Side-chain swaps in a minibinder designed against an IrrE N-terminal-like domain-containing protein

The target is an IrrE N-terminal-like domain-containing protein from Thermogemmatispora.

Target sequence: MLLSALAPGDQPPAHTRSLSAVSPERDLPPCLDYIWQTYFGDIPRVNEVQIAYCQPWKRRLGLIRLAEESGITFIGINALLQHELVPEYVLLITIAHELAHYAHGFGSPLPRRYRHPHAHNVVNHELDQRGLHEERRLCDEWIDKQWFAFYDMIQQSGWIEARVRHLAHSSSAGLAGSELTNQATD

Starting binder sequence: MKYTETDKVFILDIAFELIRQGTLPEEMVRLIFRYARENDSDGLIALLIKYGFLDKEGEEEYSY

Here is the predicted structure of the unmutated complex.
């Protein structure tokens, strides 16, 4: 039996490209589309799905909810996951975890597969079966060993204050445009 | 759960990002702008909770 000793080209398969190749600024909609197409291609997107950065939570990385009034699925991601010191595999696994919930019928119109969405073993098995085992192990290890130290450093660095100023400025510009036609002058 | 003043800035940004994506019901968009103009953060938070974009209470799905 002859075994091939060489693989031509060492380029990674497309499914192993980093999120920075898809979105260097960690913009969530392109990241969601990439992760869905690459790892969840068999799961239909049966409703409108929106994704956004949320608060810089200390003890939560992400969430998924089905908005009853609109039928929209919302995926919320911890604002700190856009920070360059957070490894890309943490953002990857956080989004993929919420897509596993979507696939299981939690936060989505898809049929429920399990009685309890908080059974983390079913999500871990889902991710592992989809080829994300190594990224999940790396993410778990980094969160276990680094997250709280990272969180404390961020609080001391002024990053949140700078982000707050940036967001407040962007929101004021949006409101100022809206208010120009409604403002009564003194 | 009580939202801090910092949280309120992030929450308003969530609301404007959802508007930018262009898929919210028109009534919700109108209410977001009204609450923002009135500085009514409690009203905005209640609206987002009603539509499922915020929780009344934080839940930890990724405990580390």
């Amino acid at each position: 039996m002859l075994l091939s000793a060489l693989a031509p080209g060492d380029q990674p398969p497309a499914h192993t490209r980093s999120l920075s190749a898809v979105s260097p600024e960690r913009d969530l909609p392109p990241c969601l589309d990439y992760i869905w197409q690459t790892y969840f291609g068999d799961i239909p997107r049966v409703n409108e799905v929106q994704i956004a950065y949320c608060q810089p939570w200390k003890r939560r990385l992400g969430l998924i909810r089905l908005a009853e009034e609109s039928g929209i699925t919302f995926i919320g991601i911890n604002a700190l996951l856009q920070h360059e010191l957070v490894p890309e595999y943490v953002l990857l696994i956080t989004i993929a975890h919420e897509l596993a919930h979507y696939a299981h019928g939690f936060g989505s119109p898809l049929p429920r597969r399990y009685r309890h969405p908080h059974a983390h073993n079913v999500v871990n098995h889902e991710l592992d079966q989809r080829g994300l085992h190594e990224e999940r192990r790396l993410c778990d290890e980094w969160i276990d060993k680094q997250w709280f130290a990272f969180y404390d450093m961020i609080q001391q660095s002024g990053w949140i204050e700078a982000r707050v100023r940036h967001l407040a400025h962007s929101s004021s510009a949006g409101l100022a445009g809206s208010e120009l036609t409604n403002q009564a002058t003194d | 759960m009580k939202y801090t003043e910092t949280d309120k800035v992030f929450i308003l940004d969530i609301a404007f990002e959802l508007i930018r994506q262009g898929t919210l019901p028109e009534e919700m968009v109108r209410l977001i702008f009204r609450y923002a103009r009135e500085n009514d953060s409690d009203g905005l938070i209640a609206l987002l909770i009603k539509y499922g974009f915020l929780d009344k209470e934080g839940e930890e799905e990724y405990s580390y």

Every structure and effect described here comes from computational prediction, not measurement.

Trial 1 makes the binder swap E59Q, and the predicted verdict is inconsequential. The backbone of loop residue Glu59 hydrogen-bonds to target Arg60, whereas Gln59 has no lasting contact. That bond appears dispensable, and the starting sequence remains the working design.

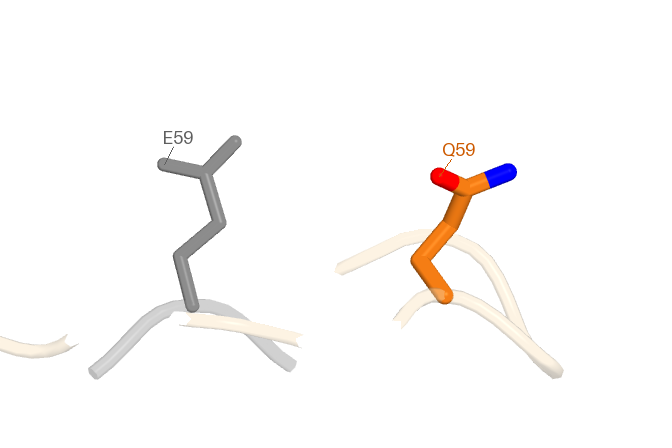
E59Q, with the old side chain gray and the new one orange; target residues, blue in close-ups, are too distant to appear. Each close-up shows one of several predicted models, with close polar atoms joined by dashes; the text goes by what most predictions agree on, which may be fewer bonds.

In trial 2, the predicted affinity of F10H comes out far behind the working design. Phe10, in the first helix, lies against target Gln55, Pro56, Ala79, Arg163 and Leu167, while the histidine variant cannot be placed reliably. A smaller, more polar ring probably fills this pocket poorly.

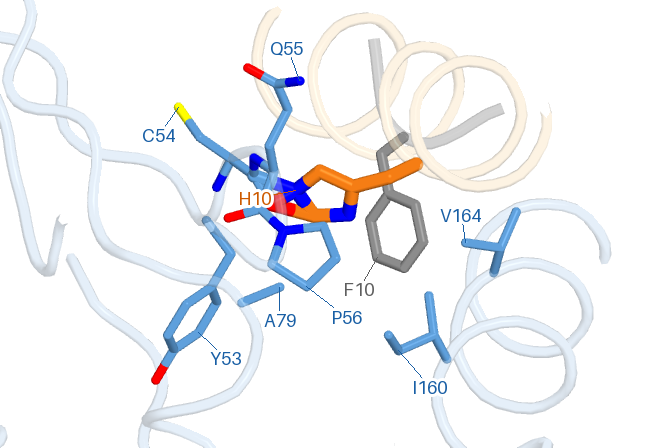
F10H among target Gln55, Pro56, Ala79 and Val164.

The M1N and D55P mutant of trial 3 is expected to bind far less avidly. Binder Met1 has no stable contact, but loop residue Asp55 forms salt bridges with target Arg60 and Arg65. The variant's placement is uncertain. Proline removes the charge and restricts the backbone, a plausible cause, although neither swap is tested alone.

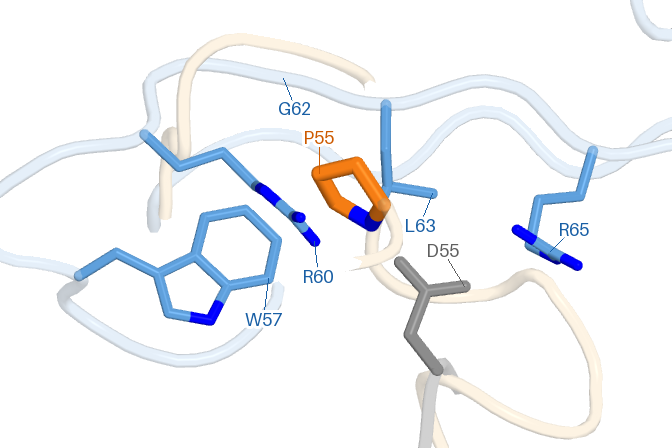
D55P overlaid on the earlier pose, near target Arg60 and Arg65.

Trial 4 tests Y3L, which is computed to be strongly detrimental. Tyr3, in the binder's opening loop, only grazes target Gln55, yet leucine leaves no dependable binding mode. So faint a contact does not explain the loss.

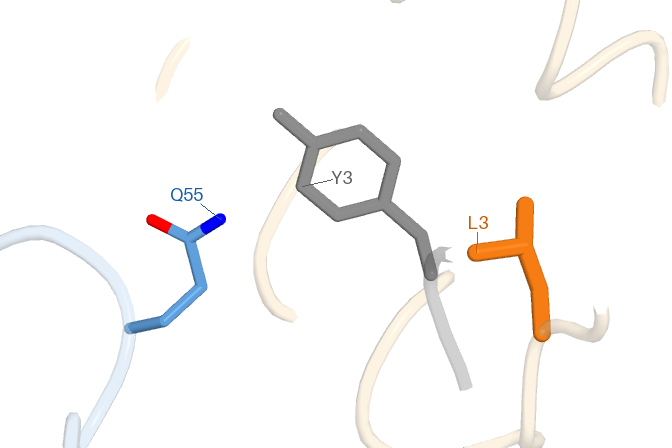
Y3L overlaid on the earlier pose, near target Gln55.

In trial 5, Y3S comes out behind the working design in modelled affinity, again without a reliable placement. Neither an aliphatic nor a small polar side chain replaces binder Tyr3, so its ring may support the binder's own structure.

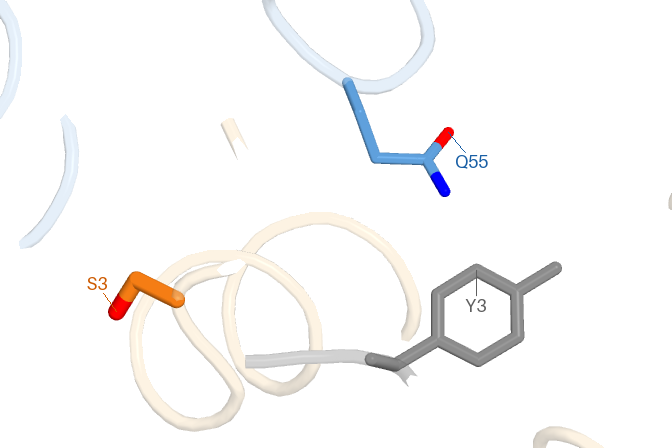
Y3S overlaid on the earlier pose, beside target Gln55.

Trial 6 pairs F10N with E61V, and the mutant is predicted to bind less avidly. Its position on the target is unresolved. Binder Glu61 only brushes target His118, so losing the well-packed Phe10 ring is the likelier cause, in keeping with F10H, though the pairing leaves this open.

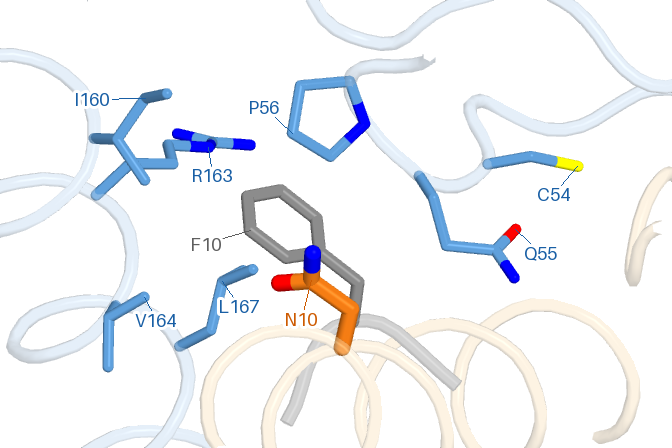
F10N overlaid on the earlier pose, among target Gln55, Pro56, Arg163 and Leu167.

Trial 7 tests I14M, and the predicted verdict is strongly beneficial. In the first helix, Ile14 rests on target Cys54; Met14 keeps that contact and also reaches target Phe74. The longer, unbranched chain seems to span this hydrophobic patch better. Binder Tyr64 also gains contact with target His97. The variant becomes the working design.

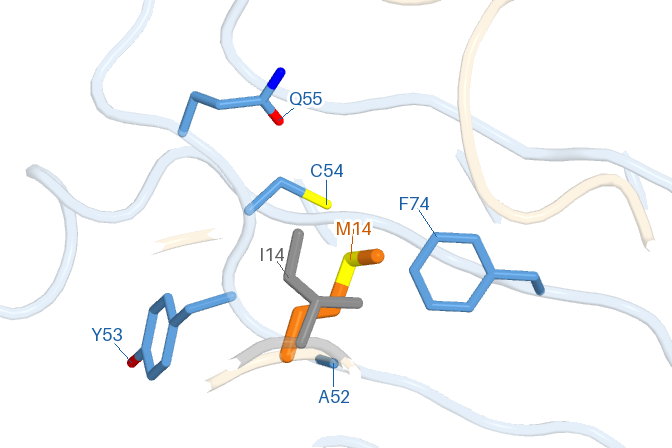
I14M with target Ala52, Cys54 and Phe74.

In trial 8, the computed affinity of S63E comes out even. Ser63, in the binder's terminal strand, hydrogen-bonds to the backbone of target Gly62, while glutamate merely skims target Arg59 through Gly62 and His118. Binder Tyr64 gains packing against target Ile93 and a hydrogen bond to Asp140, perhaps in compensation. Serine stays.

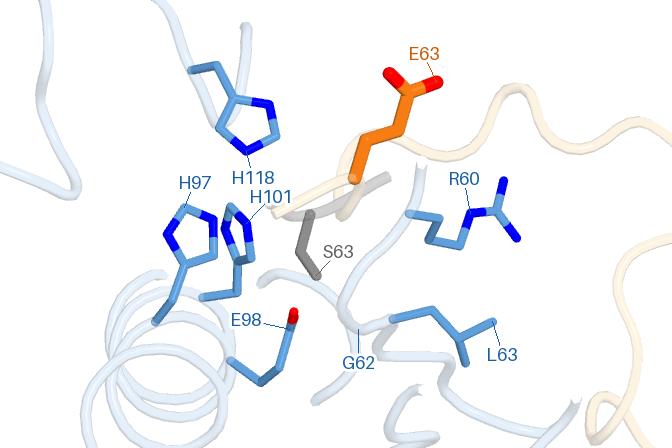
S63E near target Arg60, Gly62 and His118.

The F33L and E59Q mutant of trial 9 is expected to bind more avidly, and both swaps are carried forward. Phe33, in the second helix, touches target Leu175 and Ser178, and leucine keeps only Ser178. Binder position 59 has no persistent contact either way, while binder Thr23 gains a backbone hydrogen bond to target Gln50. The earlier neutrality of E59Q points tentatively to F33L, but the local contacts do not explain the gain.

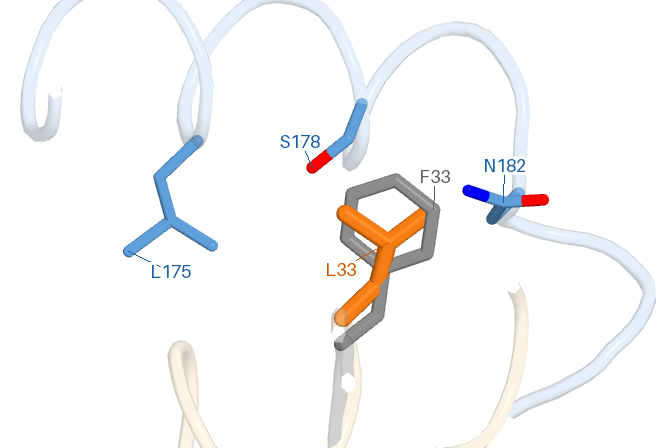
F33L facing target Leu175, Ser178 and Asn182.

Trial 10 tests S63A, which is predicted to be inconsequential. Binder Ser63 now leans on target Arg60, and alanine makes only glancing contacts there and nearby. As with glutamate, the hydroxyl seems unnecessary, and the swap is not kept.

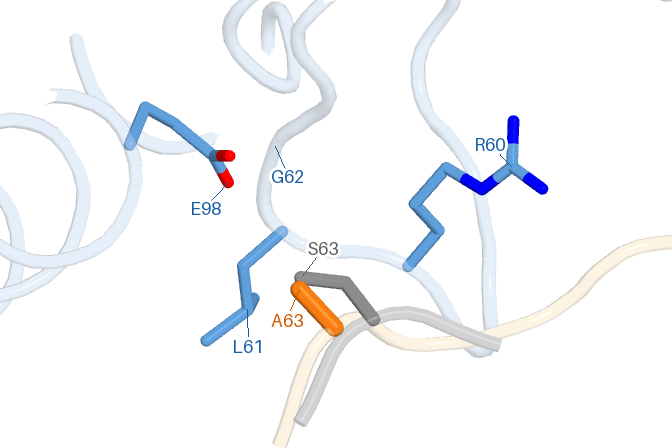
S63A near target Arg60, Gly62 and Glu98.

In trial 11, L54H falls far behind in predicted affinity. Binder loop residue Leu54 only lightly meets target Gln55 and Arg65, yet the variant has no well-defined placement. Leucine may hold the loop against the binder's core, but its target contacts do not account for the result.

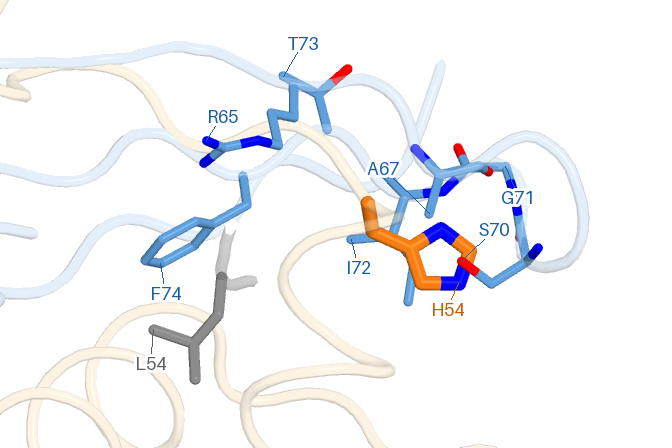
L54H overlaid on the earlier pose, near target Arg65, Ala67 and Phe74.

The E17Q mutant of trial 12 is modelled as binding more avidly. Glu17, in the first helix, puts a negative charge near target Asp27. Gln17 instead packs against target Ala52 and Tyr53 and hydrogen-bonds to the Tyr53 backbone. The amide probably relieves repulsion while supplying a donor that the carboxylate lacks. It joins the working design.

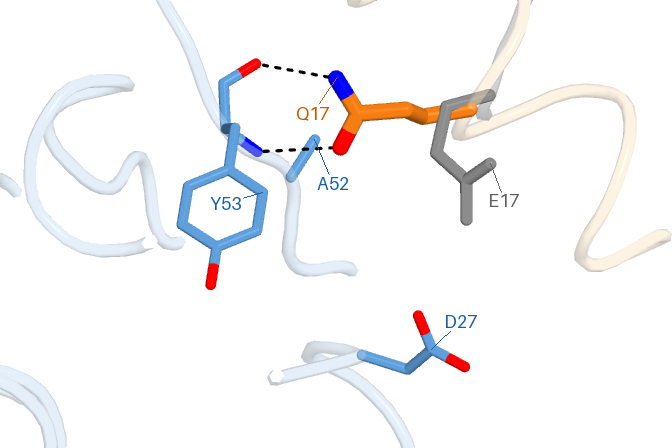
E17Q with target Asp27, Ala52 and Tyr53.

Trial 13 tests Q17M, and the computed verdict is strongly detrimental. Methionine preserves the packing against target Ala52 and Tyr53 but loses the backbone hydrogen bond. Since it is also uncharged, neutrality alone seems insufficient, and the amide's bond probably matters.

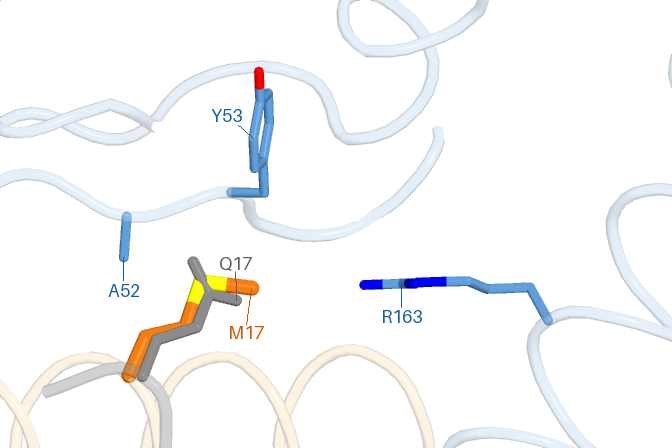
Q17M with target Ala52, Tyr53 and Arg163.

In trial 14, T23H with Y62N comes out even in predicted affinity. In the binder's loop, His23 retains contact with target Glu48 but loses threonine's hydrogen bond to target Gln50. Binder Tyr62 pairs its backbone with target Ile64, packs against Ile64, Phe106 and Pro117, and hydrogen-bonds to Arg112; asparagine only grazes target Arg60. Binder Arg37 gains target Leu175, while binder Tyr64 loses target Leu61. The contacts leave this tolerance unexplained, and neither swap is kept.

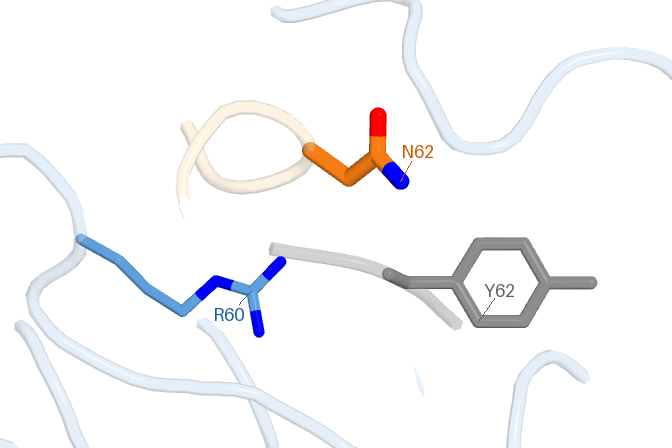
Y62N near target Arg60, with the old binder overlaid on the new pose.

The M14H mutant of trial 15 is expected to bind far less avidly. Histidine still meets target Phe74 but gives up Cys54, which both isoleucine and methionine touch. A rigid, polar ring apparently cannot cover the patch as a flexible hydrophobic chain does.

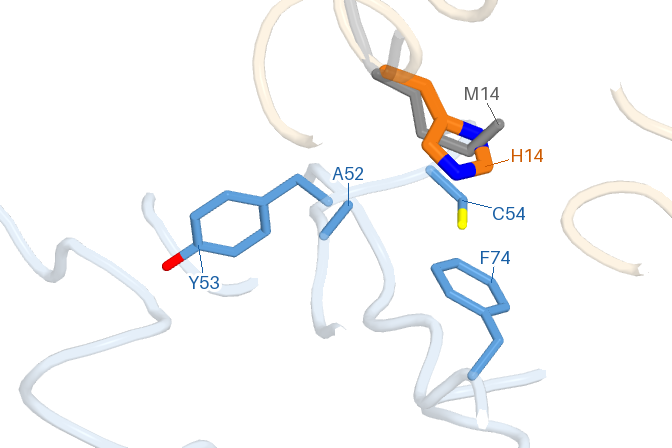
M14H beside target Cys54 and Phe74.

Trial 16 tests L33N, with an inconsequential predicted effect. Binder Leu33 now just brushes target Leu175, and asparagine is similarly loose against Leu175 and Ser178. Binder Phe53 also loses contact with target Gln50. Leucine stays, although any benefit at this position may owe more to removing phenylalanine than to adding leucine.

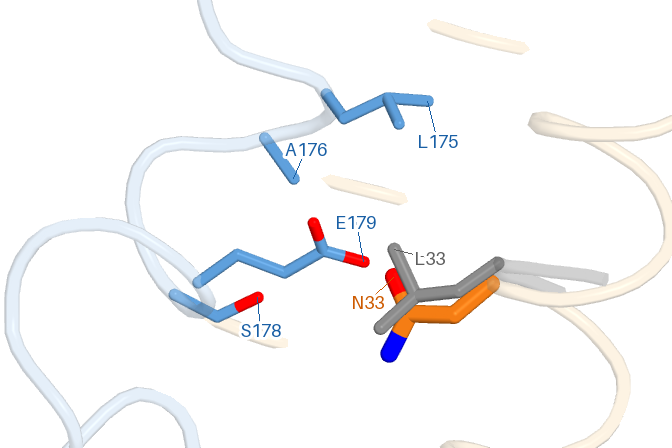
L33N facing target Leu175, Ser178 and Glu179.

In trial 17, the modelled affinity of K50Q is level with the working design. Lysine and glutamine, in the binder's third helix, both scarcely reach target Glu69, so the opposite charges probably contribute little. Lysine is retained.

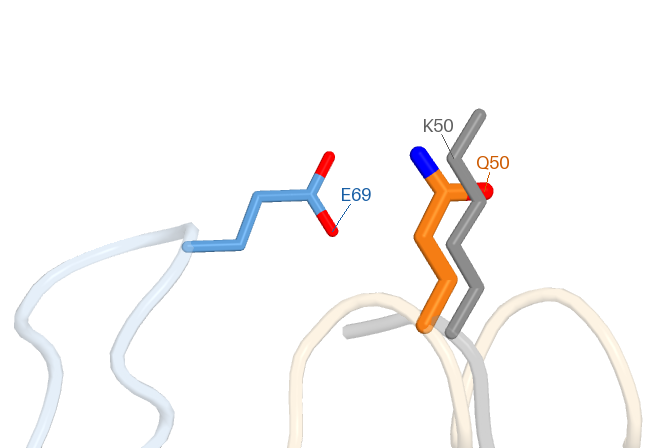
K50Q near target Glu69.

The M28L and E61V mutant of trial 18 is predicted to bind about as the working design does. Binder position 28, in the second helix, makes no consistent target contact with either side chain, and position 61 only skims target Arg60 before and after. Both seem peripheral, and neither swap is adopted.

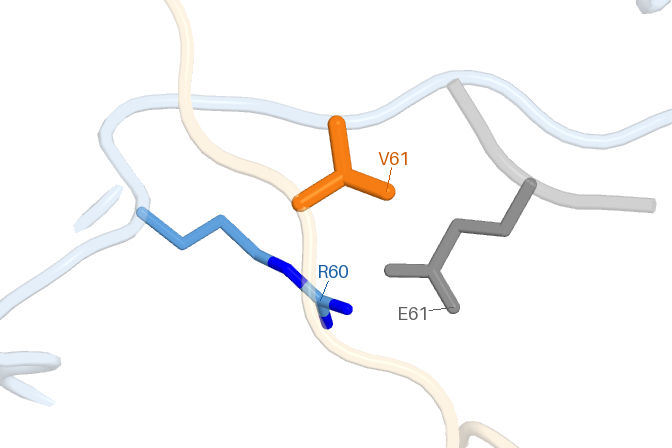
E61V near target Arg60, with the old binder overlaid on the new pose.

The best design overall carries I14M, E17Q, F33L and E59Q. Its predicted binding is far better than that of the start, and its interface is modelled with confidence.

Final binder sequence: MKYTETDKVFILDMAFQLIRQGTLPEEMVRLILRYARENDSDGLIALLIKYGFLDKEGQEEYSY

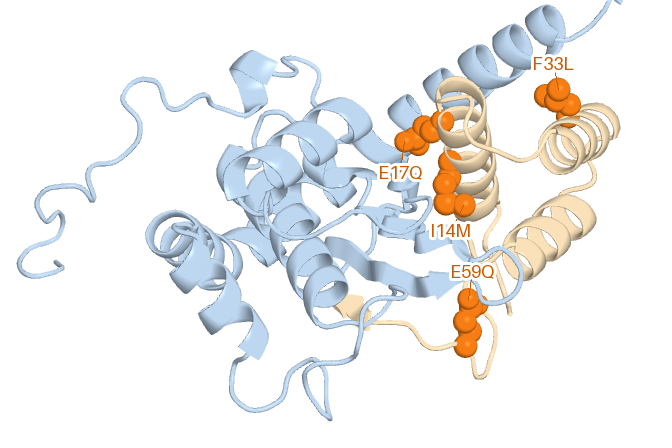
The final complex, with the target pale blue, the binder pale orange and side chains that differ from the start as orange spheres.

The predictions favor an interface carried by the binder's first helix. Position 10 suits a nonpolar aromatic ring among target Pro56, Ala79 and Leu167. Position 14 suits a flexible hydrophobic chain reaching both target Cys54 and Phe74, and position 17 a neutral amide that bonds to the backbone of target Tyr53. Binder Tyr62 and Tyr64 add backbone pairing with the target strand from Leu61 to Ile64, although one double swap removes Tyr62 without a predicted cost.

The predictions also favor keeping binder Tyr3 and Leu54 despite their sparse contacts, and possibly a side chain smaller than phenylalanine at position 33, while positions 28, 50, 59, 61 and 63 tolerate the swaps tried. They argue against polar replacements at 10, histidine at 14 or 54, an acidic or purely hydrophobic residue at 17 and, less certainly, proline at 55.